# Editing a minibinder against a Flavobacteriaceae transcriptional regulator

The surface covered by this binder is mostly helical. It runs from a partly polar patch near the target's N-terminus, across a central stretch rich in hydrophobic side chains, to a loop and a C-terminal helix where nonpolar and charged residues lie side by side. The target is a predicted transcriptional regulator from Flavobacteriaceae, and the sequence used may represent a single domain.

Target sequence: MKQYTDKEFDILTILWNCKEASVQEVHEKLNSSSGYTTTLKLMQIMFDKGFVERRKEGKKHIYVPLVDQEKAQESGIKKMISGLFGGSKLSFAQSFLGNTKPSKEELEAIKEMIEKIEKDAGDSL

The binder is a 79-residue miniprotein that meets this surface mainly through helices 1 and 3.

Starting binder sequence: SAVIQVLLLASVFKQKFKKLGASKKEMKKIDKKIDKETDKSIKKVKKLKDPEEIKNAIMSFLSFLISLVVAFLAAKRKQ

In silico complex, binder last:
């Protein structure tokens, strides 16, 4: 059961990277068609839900994430890998990202994947 | 969004280096390298309009991150 909406997860991802951020900083990184006021309201709701904490610095609030990064990222990582890899390479990518210490075979597969990615990027660009 | 995908990859790989046993000093260097490339990748994906070019830019960033892991593991094996 998902505990976070897609928008809430996106905001949390930004906060984990920045460690702390104002609403303006989050809004700029979301790069969405929604306005600033929508981001502000959502972050206020996330504060009310206990997903983030905040402190006042001058005229603005600075938000920090309260949600544990490792636990919350699991479904987001799976969705991203599915979108990027597709087809036969999906299982290798999922194994690598889930494996804390890659095997010798995984290392060789990763090198081959890197070479393929770099060749395809060069050909496409 | 493409910006979020770049940020998610950066977060995942920073955690991977910690789990691989990177020291505090090693993590400082790794974080700086990842942050620099993350900023470049974000600027690139924001300028691109074609979905395939955006996907390729994200895949290039992933290739950078994987190469960084391979180099780290190779350096650890020499110690």
């Amino acid at each position: 059961m998902k505990q976070y909406t897609d928008k809430e997860f996106d905001i949390l991802t930004i906060l984990w990277n920045c460690k702390e951020a104002s609403v303006q900083e989050v809004h700029e990184k979301l790069n969405s068609s929604s306005g600033y006021t929508t981001t502000l309201k959502l972050m206020q709701i996330m504060f009310d839900k206990g997903f983030v904490e905040r402190r006042k610095e001058g005229k603005k609030h600075i938000y920090v994430p309260l949600v544990d990064q490792e636990k919350a990222q699991e479904s987001g990582i799976k969705k991203m890998i599915s979108g990027l890899f597709g087809g036969s390479k999906l299982s290798f990518a999922q194994s690598f990202l889930g494996n804390t210490k890659p095997s010798k075979e995984e290392l060789e597969a990763i090198k081959e994947m890197i070479e393929k990615i770099e060749k395809d990027a060069g050909d496409s660009l | 969004s493409a910006v979020i995908q770049v940020l998610l990859l950066a977060s995942v790989f920073k955690q991977k280096f910690k789990k691989l046993g990177a020291s505090k000093k090693e993590m400082k260097k790794i974080d700086k390298k990842i942050d620099k490339e993350t900023d470049k990748s974000i600027k690139k994906v924001k300028k691109l309009k074609d979905p395939e070019e955006i996907k390729n830019a994200i895949m290039s960033f992933l290739s950078f991150l994987i190469s960084l892991v391979v180099a780290f593991l190779a350096a650890k094996r020499k110690q």

All structures and binding effects described here are inferred by computation, not observed in experiments. Each round applies its edits to the working design, the best binder found up to that point, and is judged against it.

## Round 1: S11N and F62 in place of leucine (L62F)

Together, S11N and L62F give a large predicted improvement. On binder helix 1, S11 only grazes target N17, Q69 and Q73. The longer asparagine hydrogen-bonds to target N17 and the backbone of T13. On helix 3, L62 rests against target F85, whereas phenylalanine also reaches I81, L97 and I114, apparently filling a hydrophobic hollow more completely. Binder Q15 gains a hydrogen bond to target Q73 as well. The credit cannot be divided between the edits, and both enter the working design.

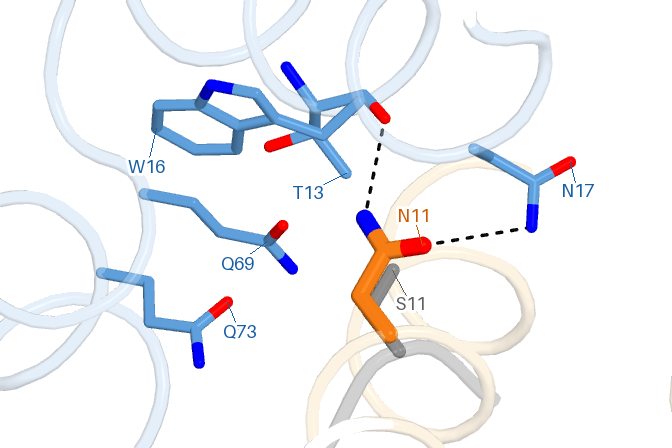
S11N near target T13, N17 and Q69, with the old side chain in gray, the new one in orange and target residues in blue. Only one of the repeated predictions is pictured each time, with dashes for its possible hydrogen bonds; the text goes by what most predictions agree on, which may be fewer bonds.

## Round 2: L8Y, S67D and L73Q

Grafting L8Y, S67D and L73Q onto the working design improves its predicted grip. Tyrosine 8 keeps the leucine's contacts with target F9, Q73, G76, I77 and M80 and adds a hydrogen bond to the backbone of target Q73. Aspartate 67 turns a hydrogen bond with target K111 into a salt bridge. At binder position 73, glutamine replaces a marginal contact with a hydrogen bond to the backbone of target P102.

Helix 1 also adjusts: binder I4 and Q5 gain contacts, while L9, V12 and Q15 lose some. The new polar interactions plausibly account for the gain, and all three edits are carried forward.

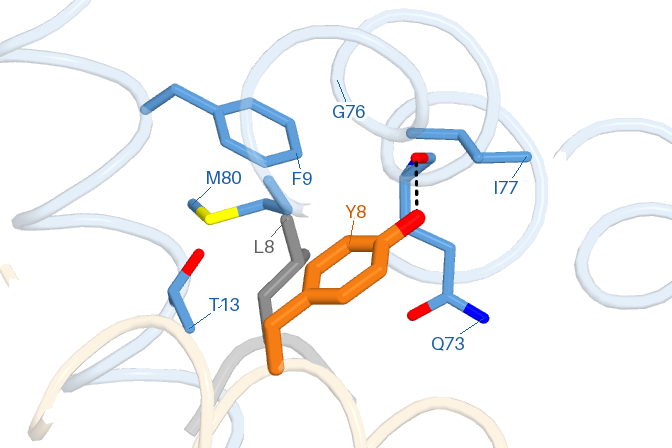
L8Y among target F9, Q73, G76, I77 and M80.

## Round 3: V12T and M59Q

The binder is changed by V12T and M59Q, and severe impairment of binding is predicted. In the working design, V12 touches target Q73, and M59 lies against target L84, F85, I114, I117 and E118. The variant cannot be placed reliably, so its contacts are unknown. Both edits add polarity, which may be costly in the largely oily surroundings of position 59. Neither is kept.

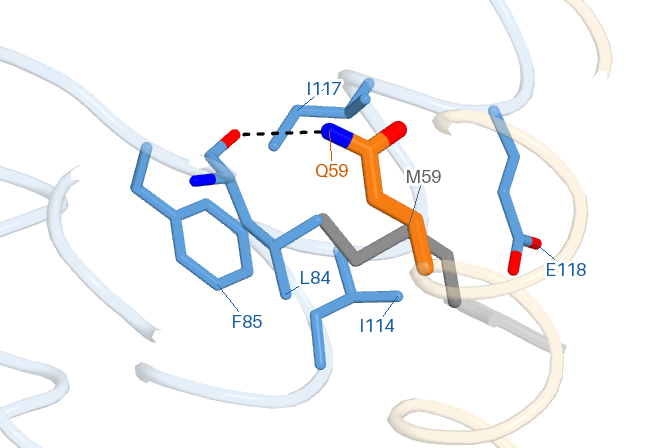
M59Q with target L84, F85, I114, I117 and E118.

## Round 4: N11I and V69W

Applied to this binder, N11I and V69W are predicted to be strongly detrimental. Isoleucine 11 sits against target W16, N17 and Q69, but its side chain cannot make asparagine's hydrogen bonds. Tryptophan 69 extends beyond target L107 to F96 and P102, while binder F13 and F62 lose contact with target F96. Lost hydrogen bonds, crowding by the large ring, or both could be responsible. The working design stands.

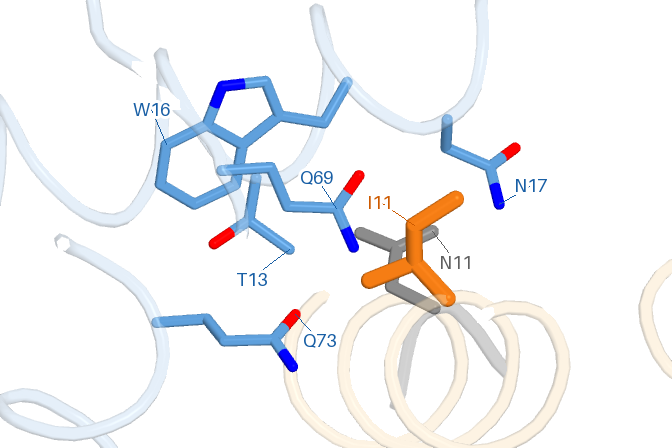
N11I beside target T13, W16, N17 and Q69.

## Round 5: D67H and Q73V

The variant with D67H and Q73V shows greatly reduced binding in the model. No dependable complex emerges, but the old contacts suggest a reason. Histidine lacks the negative charge that pairs binder D67 with target K111, and valine has no side-chain donor for the backbone of target P102. Both edits are discarded.

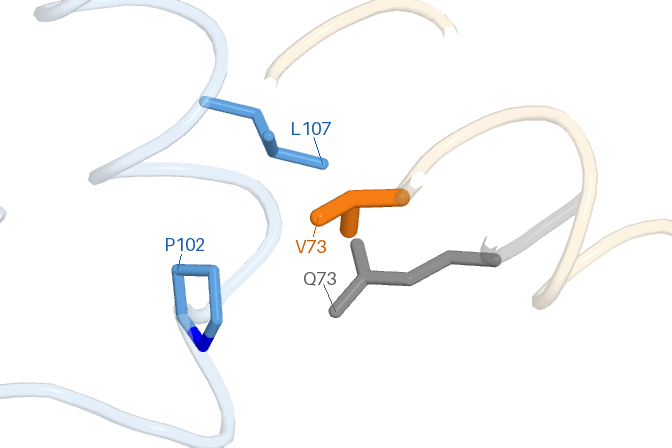
The binder's Q73V edit near target P102 and L107.

## Round 6: L7E and N56R

With L7E and N56R, the binder is expected to bind far worse. Binder L7 normally covers target I14 and N17, while N56 only brushes target E118 and A121. The variant's position on the target is uncertain. A carboxylate beside nonpolar target I14 may be unfavorable, although the bulky arginine could also contribute. The edits are dropped.

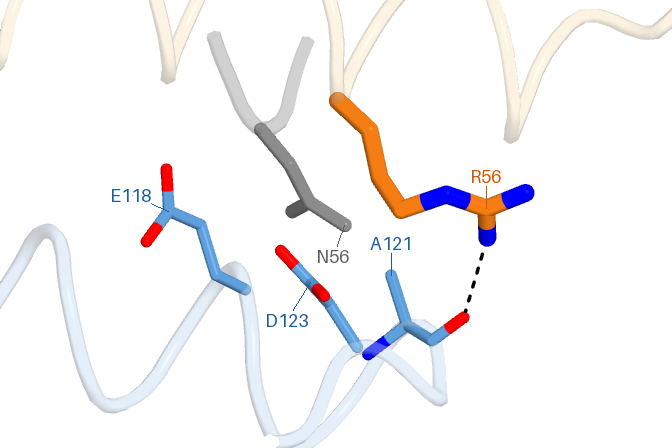
N56R near target E118, A121 and D123.

## Round 7: L9S and V12Q

L9S and V12Q amount to a major predicted setback. Before the edits, binder L9 contacts target L97 and binder V12 contacts target Q73. Afterward, no trustworthy arrangement is found. As in round 3, replacing nonpolar side chains with polar ones may weaken the binder's hydrophobic face. Leucine and valine stay.

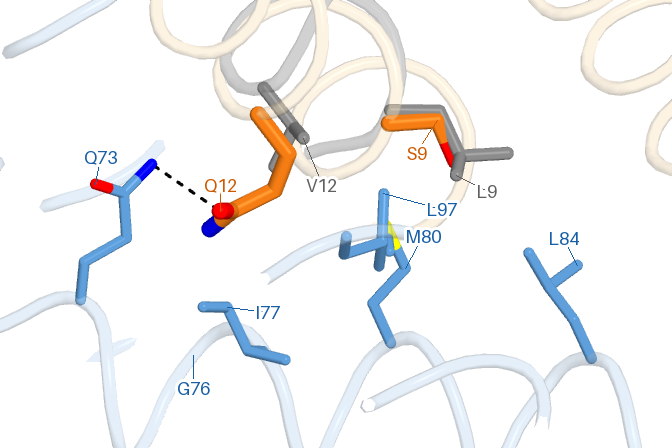
V12Q and L9S with target Q73, I77, M80, L84 and L97.

## Round 8: N11T and F62L

Introducing N11T and F62L greatly loosens the modelled grip. Threonine 11 still touches target N17 but loses the hydrogen bonds to that residue and to the T13 backbone, suggesting that polarity needs the proper reach to be useful. Leucine 62 retains target F85 and I114 but gives up F96, L97 and I110. This mirrors round 1, again without separating the two positions. N11 and F62 remain in the working design.

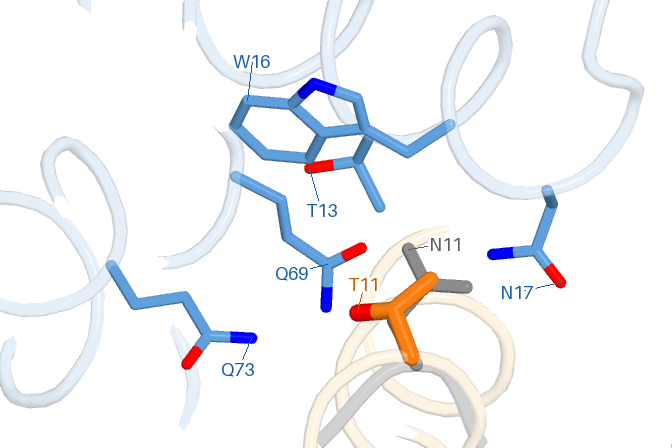
N11T beside target T13, W16, N17 and Q69.

## Round 9: K14R and F62K

When the binder receives K14R and F62K, a steep fall in predicted binding follows. Binder K14 has no steady partner at this stage, whereas F62 nestles among target F85, F96, L97, I110 and I114. The new contacts cannot be assigned, but a charge in that hydrophobic hollow is the likelier cause. Neither edit is adopted.

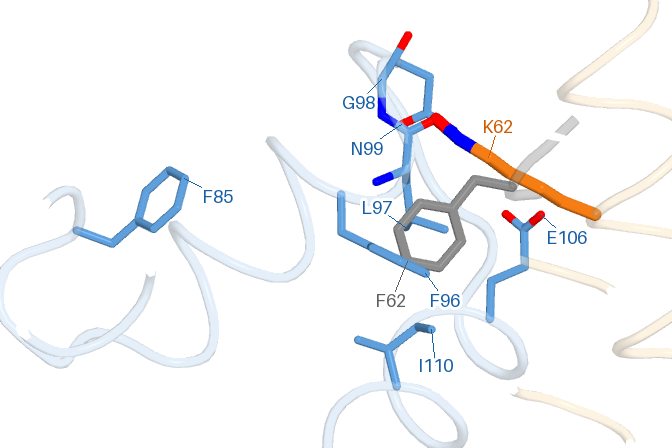
F62K with target F85, F96, L97, E106 and I110.

## Round 10: I4M and V12G

I4M and V12G are predicted to be highly detrimental to binding. Methionine 4 keeps target D10, T13 and I14 but loses L30 and M80. Glycine 12 gives up valine's contact with target Q73 and scarcely reaches Q69.

The binder shifts on the target, and its Y8 leaves target Q73 and I77 while gaining D10 and K79. Glycine removes a side chain and tends to destabilize helices, so it may permit this movement, though its effect is not isolated. Both edits are set aside.

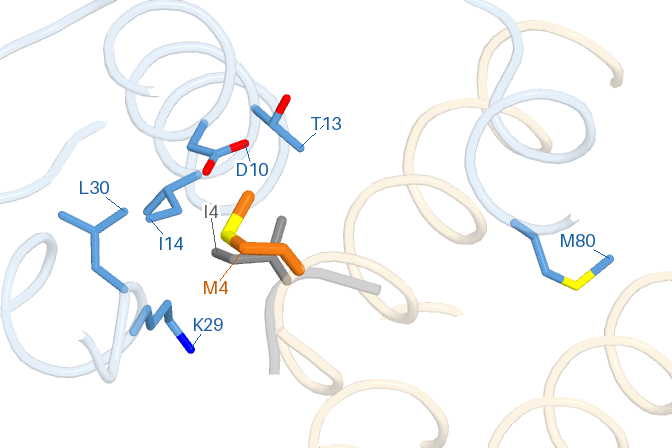
I4M among target D10, T13, I14, L30 and M80.

## Round 11: K14H, F62D and V70S

The variant carrying K14H, F62D and V70S shows much weaker computed binding. Its placement is unresolved. Binder K14 has no stable contact to lose, but aspartate would bring a charge into the hollow occupied by F62, and serine would remove V70's nonpolar contact with target L107. Either could hurt, and the working design is unchanged.

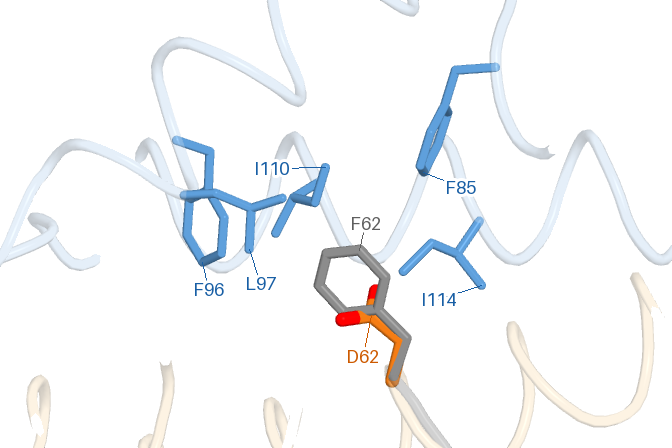
F62D, with the variant laid onto the earlier design's pose, among target F85, F96, L97, I110 and I114.

## Round 12: Q15M and S60D

With Q15M and S60D, the binder is expected to bind better. Binder Q15 only skims target Q69, E70 and Q73, whereas methionine settles against E70. Aspartate 60 exchanges serine's hydrogen bond to target E118 for a close approach of like charges, which would ordinarily be unfavorable. The methionine's packing may outweigh that cost, but the contacts do not fully explain the gain. Both edits join the working design.

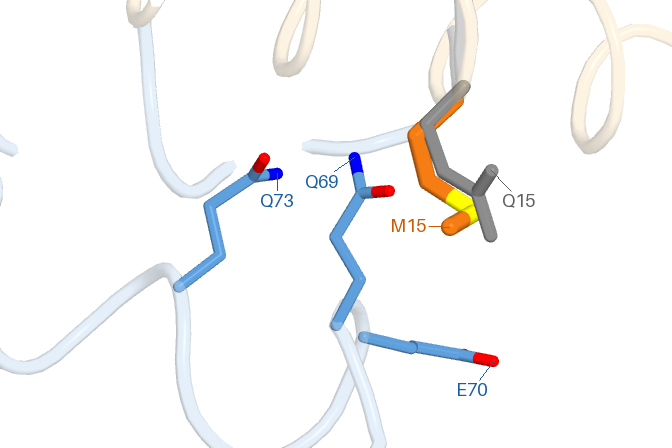
Q15M beside target Q69, E70 and Q73.

## Round 13: E52Q and S63I

E52Q and S63I make a roughly neutral change in predicted binding. Glutamine 52 firms up a faint contact with target A121. Isoleucine 63 lies against target I114, where serine lay against K111, and binder Y8 loses target G76. These small exchanges may cancel, and the edits are not retained.

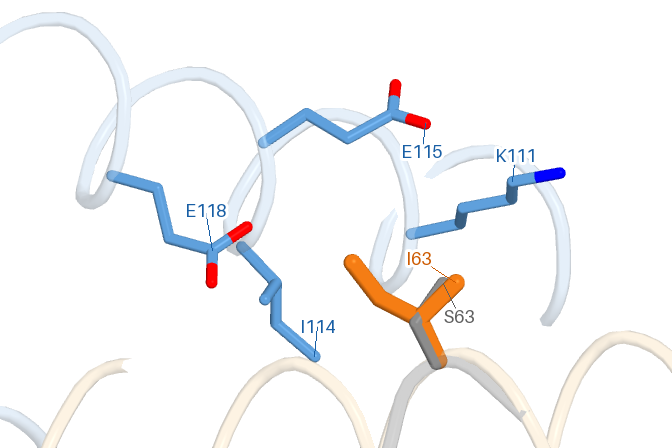
S63I near target K111, I114, E115 and E118.

## Round 14: L7M and N56K

Adding L7M and N56K leaves the predicted grip about the same. Methionine 7 preserves leucine's contacts with target I14 and N17 and extends to K29. Lysine 56, like the asparagine, hardly meets the target. Tolerance of a positive charge here hints that L7E is the more damaging edit in round 6, although lysine and arginine are not equivalent. The working design stays as it is.

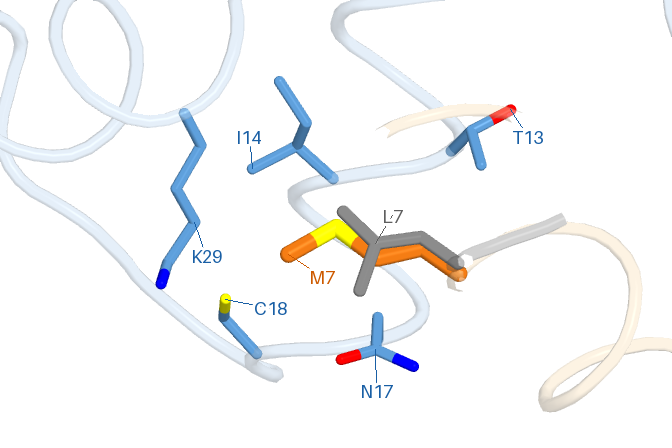
L7M beside target I14, N17 and K29.

## Round 15: I4R, Y8V and K19D

The binder is changed by I4R, Y8V and K19D, and predicted binding is severely impaired. No convincing docked structure results, and each edit threatens an existing interaction. Arginine brings charge to where I4 meets target I14, L30 and M80. Valine lacks Y8's broad ring and the hydroxyl that can bond to the backbone of target Q73 and I77. Aspartate reverses the charge that pairs binder K19 with target E70. None is kept.

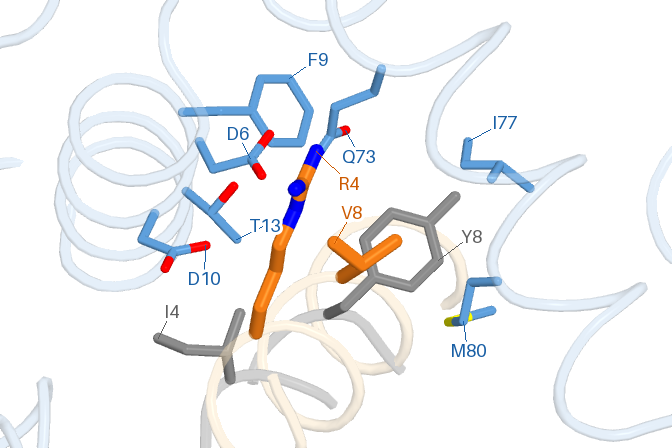
Y8V and I4R with target F9, D10, T13, Q73, I77 and M80.

## Round 16: K16E, K19R and F62Y

Applied together, K16E, K19R and F62Y are predicted to be very harmful to binding. The variant's geometry is too uncertain to read. Binder K16 donates hydrogen bonds to the backbone of target F96, L97 and N99, a role glutamate cannot fill. Tyrosine 62 may bury a hydroxyl in nonpolar surroundings, while arginine 19 at least preserves the charge facing target E70. The effects cannot be separated, and all three edits are left behind.

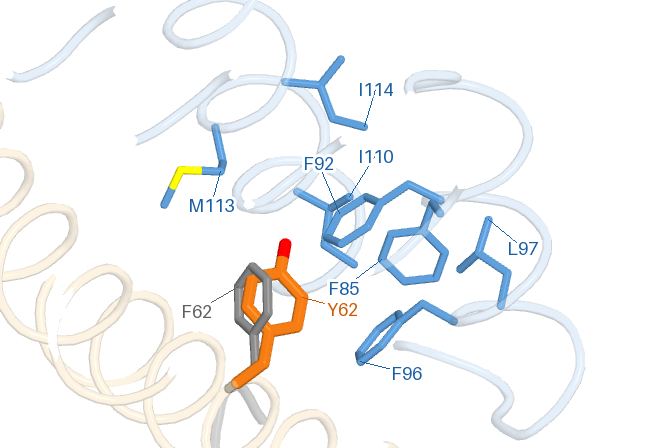
F62Y among target F85, F96, L97, I110 and I114.

## Round 17: L7M and E52Q

The variant with L7M and E52Q shows essentially unchanged computed binding. Methionine again adds target K29 to leucine's contacts, glutamine closes on target A121, and binder Y8 loses target G76. The added contacts seem to offer little net benefit, and neither edit is carried forward.

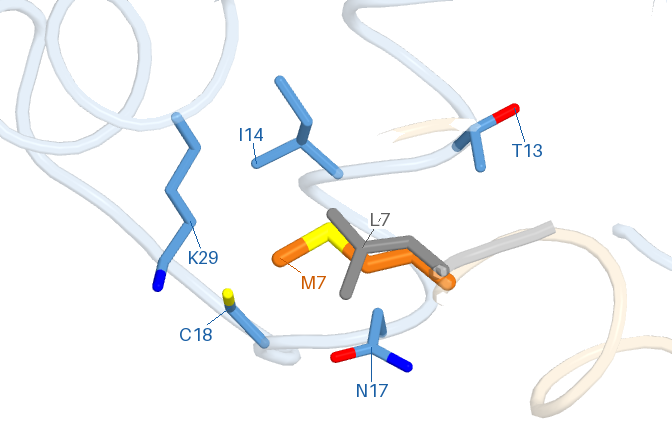
L7M with target T13, I14, N17 and K29.

## Round 18: L7M and R77E

With L7M and R77E, the binder is expected to bind about as well as before. Methionine 7 keeps target I14 and N17 and adds K29, while binder position 77 makes no lasting contact with either charge. Together with rounds 14 and 17, this suggests that leucine and methionine are nearly interchangeable at position 7. The working design is retained.

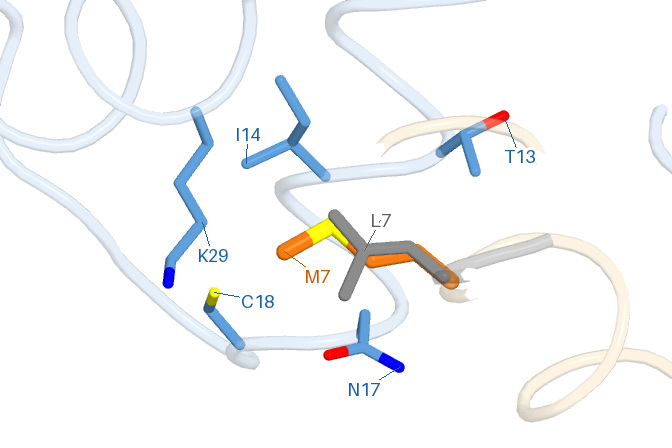
L7M near target I14, N17, C18 and K29.

## The resulting design

The best design overall is the one formed in round 12, carrying L8Y, S11N, Q15M, S60D, L62F, S67D and L73Q. It is predicted to bind far better than the starting design, and its interface is modelled with confidence.

Final binder sequence: SAVIQVLYLANVFKMKFKKLGASKKEMKKIDKKIDKETDKSIKKVKKLKDPEEIKNAIMDFFSFLIDLVVAFQAAKRKQ

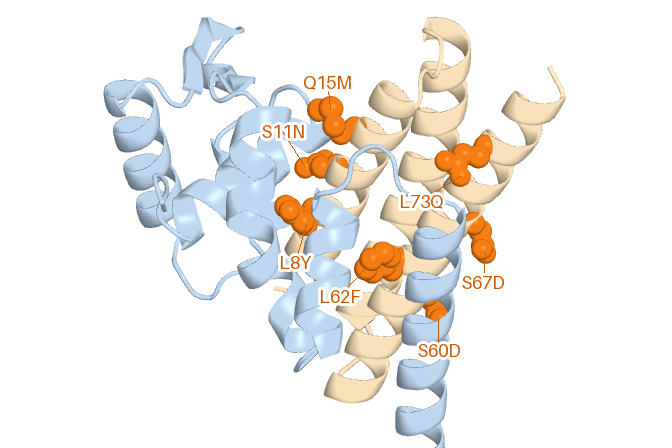
The final complex, with the target in pale blue, the binder in pale orange and side chains that differ from the start as orange spheres.

## What this target wants from a binder

The predictions favor a hydrophobic center bordered by well-placed polar groups, although every preference is inferred from edits made in combination. On binder helix 3, they favor phenylalanine at 62 for the hollow lined by target F85, F96, L97, I110 and I114, supported by methionine at 59 and compact nonpolar residues at 69 and 70. On helix 1, they favor tyrosine at 8, which combines packing with backbone hydrogen bonding, along with isoleucine at 4, leucine or methionine at 7, leucine at 9 and valine at 12. Methionine at 15 is favored in company with aspartate at 60.

Around this center, the preferred binder has asparagine at 11 for target T13 and N17, lysine at 16 for the backbone around target F96, and glutamine at 73 for the backbone of target P102. Binder K19 and D67 supply charges complementary to target E70 and K111.

The predictions disfavor charged or polar replacements in the hydrophobic patches, smaller side chains at binder positions 8, 12 and 62, and edits that remove those bordering hydrogen bonds or salt bridges. Peripheral binder positions such as 52 and 77 appear to tolerate change but offer little predicted gain.